User: The target is ribosome-recycling factor: MIDDILLEAEDKMDKAVEVARDELGAIRTGRANAALFQKILVDYYGAPTPLQQLAGITIPEARVILINPYDRGAASEIEKALRASDLGVNPSDDGNVIRIVLPQLTEERRREYVKLAKGKGEDARVSVRAVRRKAKDELDRIVRDGEAGEDEVARAEKELELATKSHVDAIDDLLSHKERELLEV

The starting minibinder is: SPGSPRGRRARLLALFKLARQLEKLEKEIAELEAIEKVYDKHMEKYKKKLKKKGREPSEKEKKAEKIQKKSFKKHIKEKEEKMKGIREKMAAL

Here is the predicted structure of the unmutated complex.
């Protein structure tokens, strides 16, 4: 009963951190990485298809990406999807590979993305604290209903607070790392 | 300790994380299989169009199709190998 409450709380807190990691990873920096292409869909014979499943993606330099289509018939649709994306790129195609160069972020764009990142971090911290509040209410109900001793619940509440702090710290670490990446030239 | 309530919860939370990774890979495999079906349907239509004009696919086109089909199988197999590794990790918990 108490263990189930703590398990559910920590699982939900783990999920909140995972969501934060994913959302922060999707915020563009000035560096090329595979996460930039996760949400790019290509019209593959009429079906929206993730770019990463249609092409080999290599990163020979920090801002240079080479895209080698598995199916050469898809090359023009891949280029179209890249031009339509938020990456700000104009692909060049030599008939063998598609090459893109990421532009450096302007100072204005960097400040915009830092603000977005902070918002995502705050949303995750709010979610973790909401999970804690619900779990604490359930533990209080167990004491009130006489289903467990006050000492046992007090220990569980201490574990809940430690888990909350650990997950908030993990979110703050993700955010701090992302902010450093965004502020690097 | 591993037998304590905290130890048992930690083991279960680790299992939940790995199970979510498996679910994600299963979804990715299903997506690749769906994409392969789209490709097969397109190639079927293309071959019918050629046959209507009295033609067959060229040797270059046949080779390209073989390579593309092999690529789908390779990517699915890579994800299946990753899933195998995750299942082994789960069994060790």

How does it sit on the target?

Model: Every structure and binding effect here is computed, not measured. On binder helix 1, Leu12, Leu13 and Phe16 gather around target Leu7, while Arg9, Lys17 and Arg20 form salt bridges with nearby acidic residues. The far end of that helix and helix 2 meet a patch that includes target Tyr44, Gln53 and Tyr70.

User: With S71A, is binding tightened or loosened?

Model: Tightened, by the look of the prediction. On binder helix 2, Ser71 only grazes target Tyr70, whereas Ala71 rests against it, perhaps because a methyl group suits the ring. Binder Ile67 also reaches that tyrosine, and His75 gains a hydrogen bond to target Gln53. This becomes the working design.

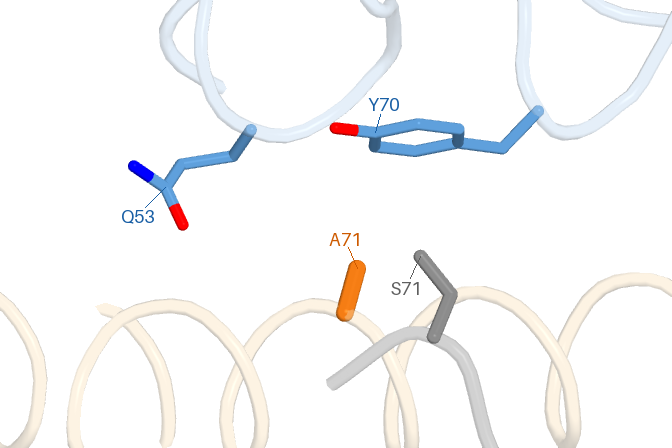
S71A beside target Gln53 and Tyr70, with the old side chain gray, the new one orange and target residues blue. Dashes in these pictures mark polar contacts in a single prediction; the text follows the consensus of the predictions, so the two can differ.

User: Where does A64N land relative to the working design?

Model: On par, as modelled, so it is not kept. Ala64 on binder helix 2 merely brushes target Asp71, and asparagine finds no lasting partner.

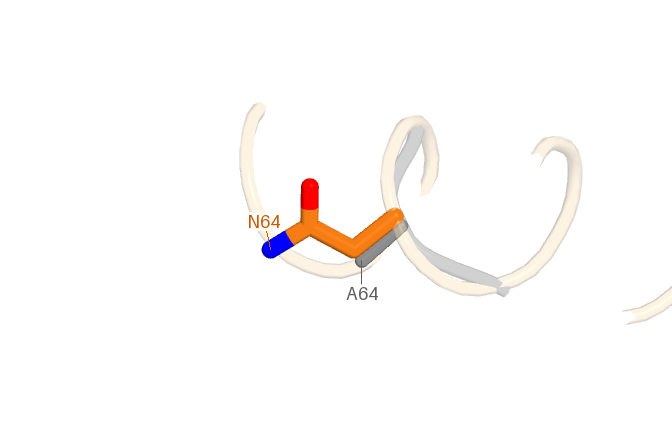
A64N, with the old binder laid onto the new pose.

User: Does K17N leave binding intact?

Model: No, it is predicted to impair binding severely. Binder Lys17 forms a salt bridge with target Asp14, which the shorter, neutral asparagine cannot do. That may be the cause, but the variant has no reliable placement to inspect.

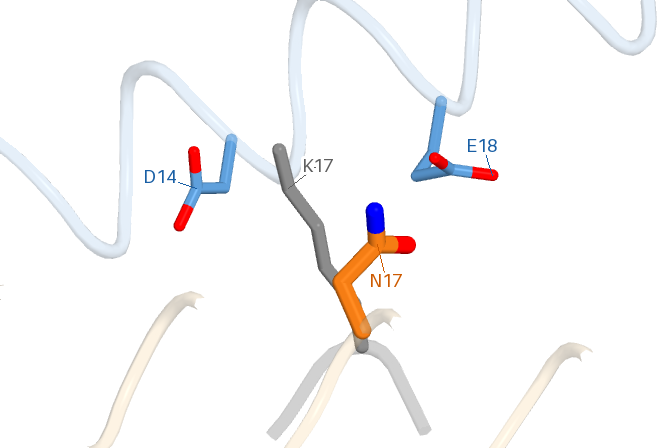
K17N with target Asp14 and Glu18.

User: What are L13K and Q68M together likely to do?

Model: Diminish predicted binding sharply. Binder Leu13 lies against target Leu7, Glu10 and Asp11, and Gln68, on helix 2, against target Tyr44. Losing leucine's nonpolar packing could be costly, but the new arrangement is uncertain and neither mutation is tested alone.

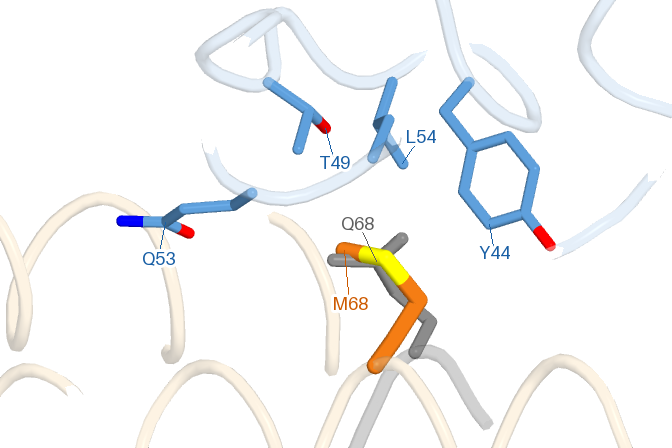
Q68M with target Tyr44, Thr49, Gln53 and Leu54.

User: Would R9K with Q68F hurt the binder's grip?

Model: Yes, binding is expected to weaken greatly. Binder Arg9 bridges to target Asp3 and Glu159. Lysine keeps the charge with less reach, while phenylalanine adds bulk near target Tyr44. With no dependable structure for the pair, either could be responsible.

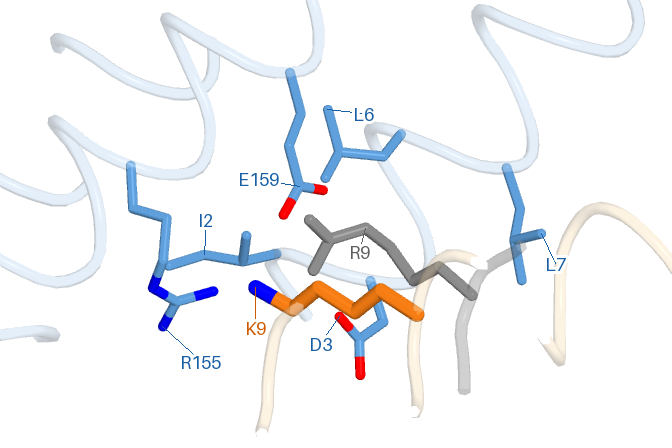
R9K with target residues including Asp3, Leu7 and Glu159.

User: I'm worried R9M with K17H might wreck binding. Should I be?

Model: Yes, binding is predicted to be far worse. Helix 1 gives up positive charges facing target Asp3, Glu159 and Asp14, and the binder cannot be placed with confidence. The K17N trial suggests that losing Lys17 could be enough.

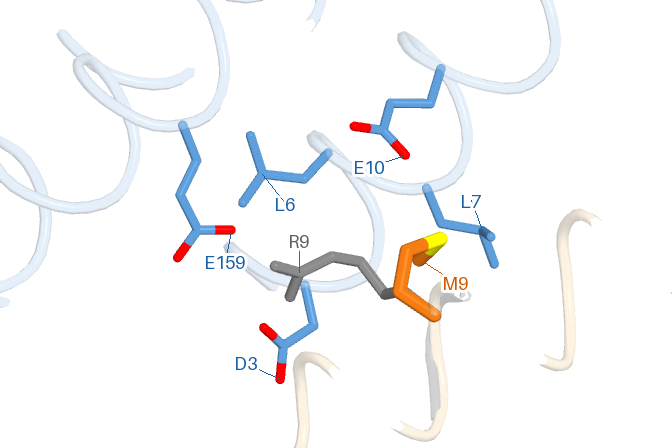
R9M laid onto the earlier pose, near target Asp3, Leu7 and Glu159.

User: Does R9Y tighten or loosen binding?

Model: It loosens it in the prediction. Binder Tyr9 still touches target Asp3, Leu6, Leu7 and Glu159, but without salt bridges. Binder Leu12 also loses target Leu7, so the bulky ring may disturb neighbouring packing.

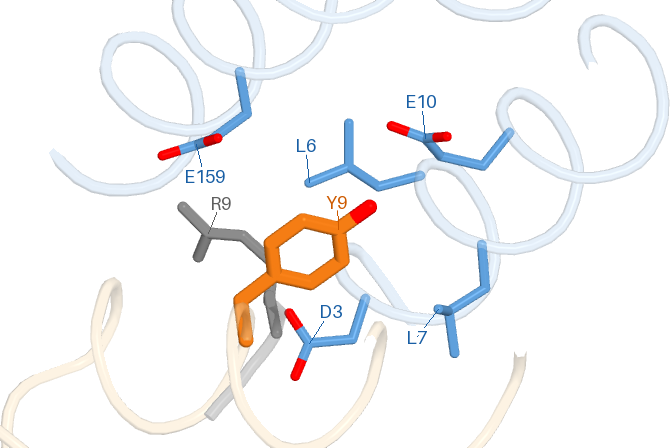
R9Y with target Asp3, Leu6, Leu7 and Glu159.

User: How does F16I compare with the working design?

Model: Its computed binding falls below it. The binder's Phe16 ring covers target Leu7 and Asp11, which isoleucine scarcely reaches. Salt bridges from binder Lys17 to target Asp14 and binder Arg20 to target Glu18 also disappear, suggesting that the ring helps seat the helix.

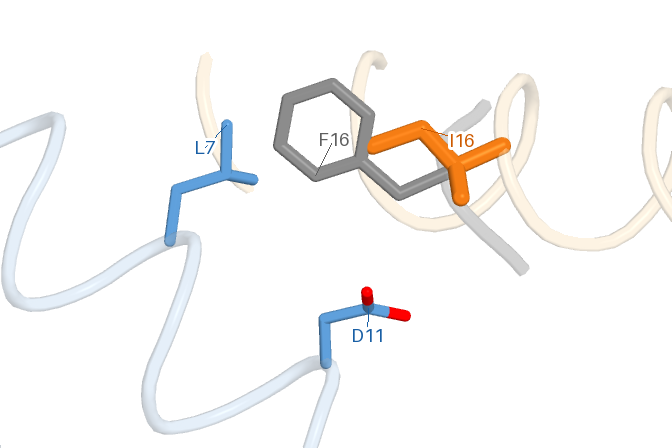
F16I with target Leu7 and Asp11.

User: Does binding survive R20Q intact?

Model: No, predicted binding drops steeply. Binder Arg20 pairs with target Asp11 and Glu18, despite the like charge of target Lys15 nearby. Neutral glutamine cannot form those salt bridges, which may matter in this working design, though the variant's contacts are unclear.

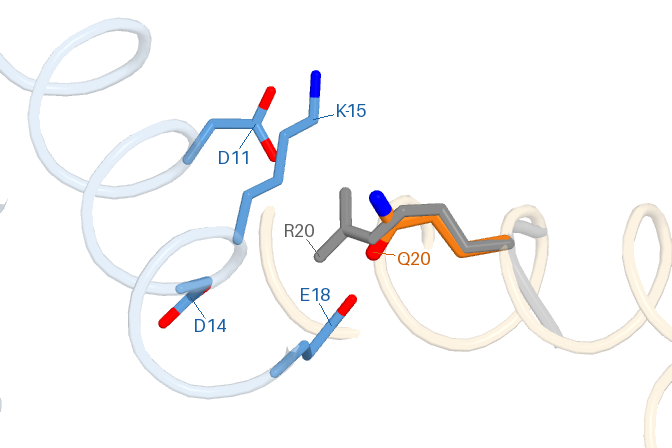
R20Q laid onto the earlier pose, near target Asp11, Lys15 and Glu18.

User: What should I expect from I35E with Q68V?

Model: Enhanced binding, the predictions say. Binder Val68 keeps glutamine's contact with target Tyr44 and adds target Thr49, plausibly a good fit for a compact nonpolar group. On helix 1, Ile35 leans on target Pro50, which Glu35 only skims. Neither mutation can take sole credit, and both enter the working design.

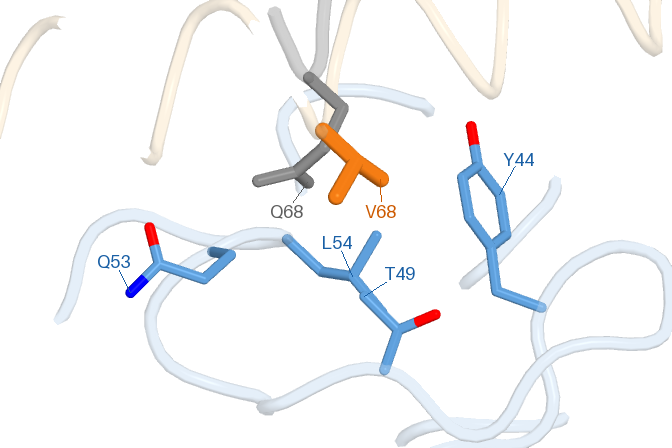
Q68V with target Tyr44, Thr49, Gln53 and Leu54.

User: Would R9V weaken the binder's hold?

Model: No, modelled binding holds steady. Binder Val9 touches target Asp3 and Leu7 without arginine's salt bridges, so those seem dispensable here, and tyrosine's earlier trouble may reflect its bulk. The working design keeps Arg9.

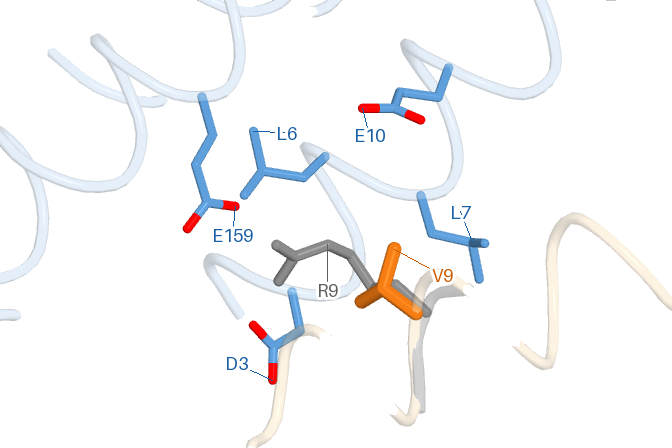
R9V with target Asp3, Leu6, Leu7 and Glu159.

User: Should I worry about Y46L with A71S?

Model: No, the pair is predicted to enhance binding, and both join the working design. On helix 1, Tyr46 contacts target Tyr45 and Gly46, while leucine shifts to target Gly46 and Ala47. Binder Ala71 by now sits against target Gln53, and the restored serine adds hydrogen bonds to that residue's backbone and side chain. This different partner may explain why serine now fits, though the gain could come from leucine.

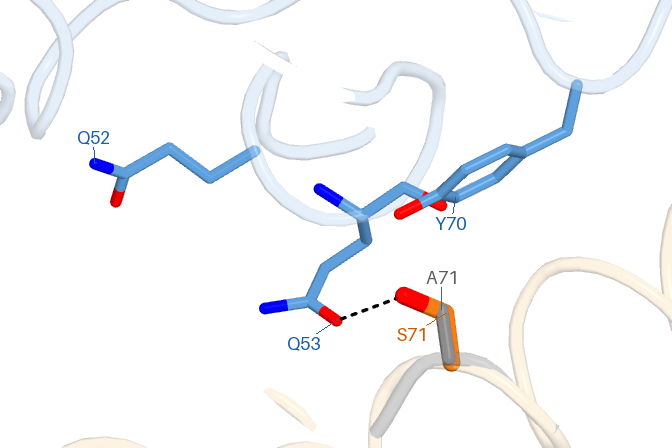
A71S with target Gln52, Gln53 and Tyr70.

User: Is binding tighter or looser with M43I?

Model: Seemingly neither, as computed. Either side chain at this helix 1 position hardly reaches target Ala47, and Met43 stays.

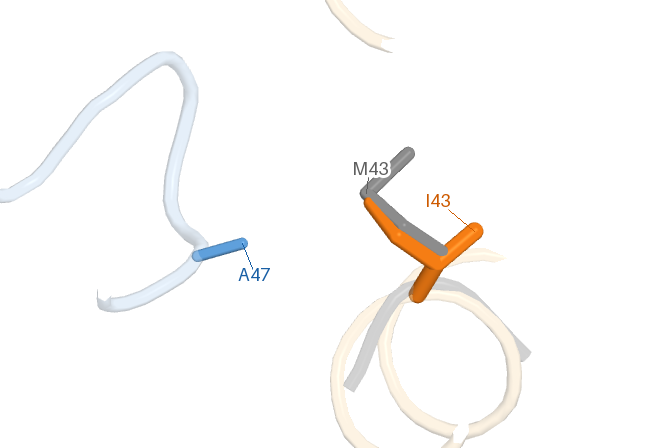
M43I with target Ala47.

User: Where does K84E land?

Model: Level with the working design in the predictions, so it is not adopted. The charge reverses on helix 2, but neither side chain engages the target consistently.

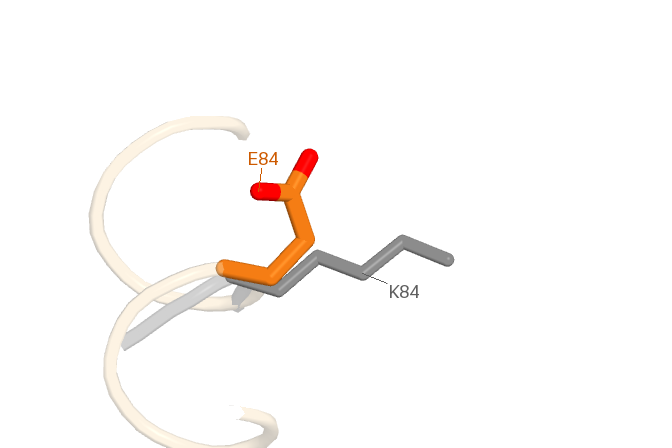
K84E on the binder.

User: Do R6H and F72R together leave binding intact?

Model: No, they are expected to impair it. On helix 1, histidine loses Arg6's salt bridge to target Glu159. On helix 2, arginine keeps the backbone hydrogen bond to target Gln53 but loses Phe72's packing against target Pro50 and Gln53. Either loss could matter.

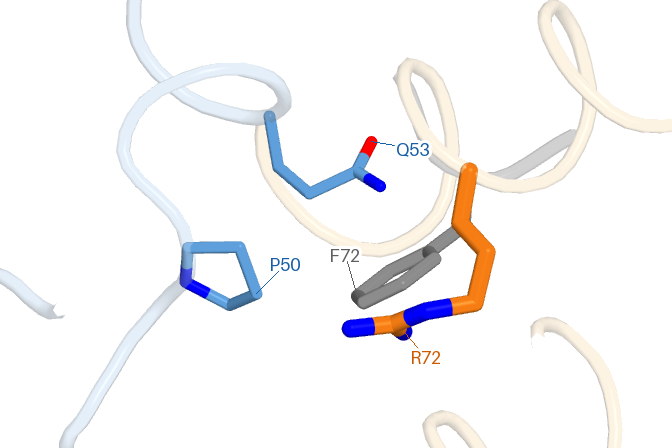
F72R with target Pro50 and Gln53.

User: What is R20Q with E61L likely to do?

Model: Likely nothing to predicted binding, so neither is kept. Binder Gln20 loses arginine's salt bridges and just brushes target Glu18, while position 61 on helix 2 stays at the fringe of target Tyr45. The contacts do not explain why R20Q is tolerated now. The mutations adopted since, or E61L itself, may compensate.

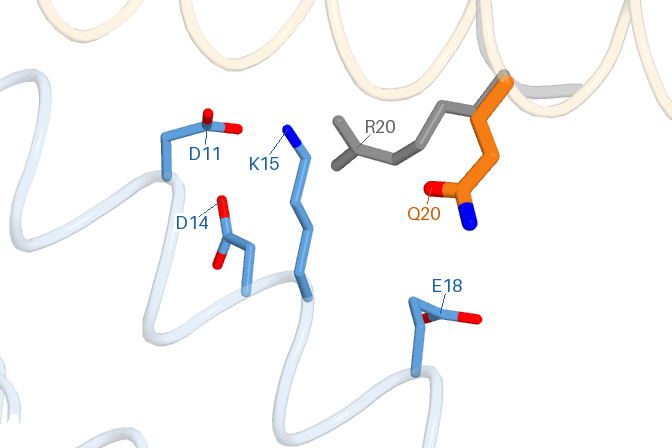
R20Q with target Asp11, Asp14, Lys15 and Glu18.

User: Would L13N with F72H hurt the grip?

Model: Yes, modelled binding is much weaker. Binder Asn13 gains a hydrogen bond to target Glu10 but loses leucine's contact with target Leu7 and Asp11. Binder His72 holds target Gln53 but lets go of target Pro50. Both trade nonpolar surface for polar groups, a plausible cost that this trial cannot divide between them.

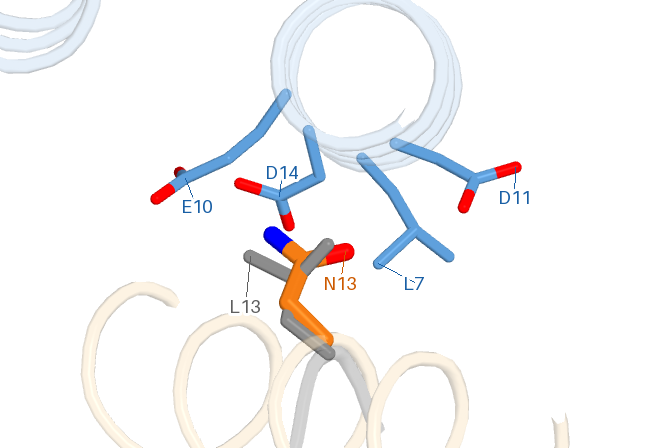
L13N with target Leu7, Glu10, Asp11 and Asp14.

User: Which design comes out best?

Model: The one carrying I35E, Y46L and Q68V, with position 71 back to serine. It is predicted to bind far better than the start, with a confidently modelled interface.

Its sequence is: SPGSPRGRRARLLALFKLARQLEKLEKEIAELEAEEKVYDKHMEKLKKKLKKKGREPSEKEKKAEKIVKKSFKKHIKEKEEKMKGIREKMAAL

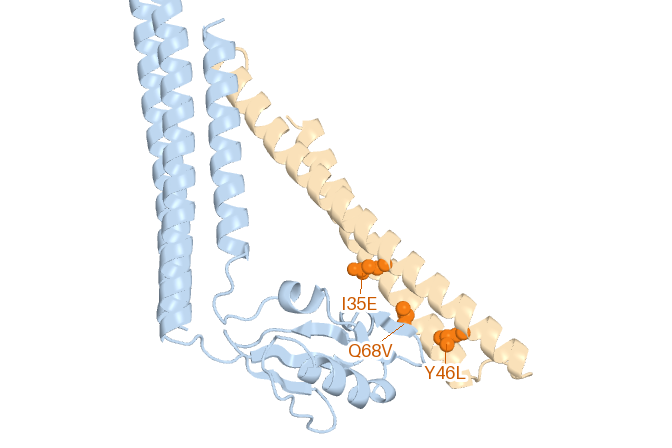
The final complex, with the target pale blue, the binder pale orange and side chains that differ from the start as orange spheres.

User: What does this target want from a binder?

Model: Along the target's acidic helix, the predictions favor nonpolar packing flanked by positive charge: binder Leu13 and an aromatic Phe16 over target Leu7, and binder Lys17 opposite target Asp14. Binder Arg6 and Arg20 add salt bridges, though Arg20's importance varies with context, and position 9 tolerates valine.

At the other patch, they favor a compact Val68 against target Tyr44 and Thr49, Leu46 by target Ala47, a hydrogen-bonding Ser71 at target Gln53, and Phe72's ring on target Pro50. These preferences, like that for Leu13, rest on paired mutations.

They argue against removing the binder's charge at 17, shrinking 16, placing tyrosine at 9, or making 13 and 72 polar. Mutations with little target contact, at binder positions 43, 64 and 84, make little predicted difference.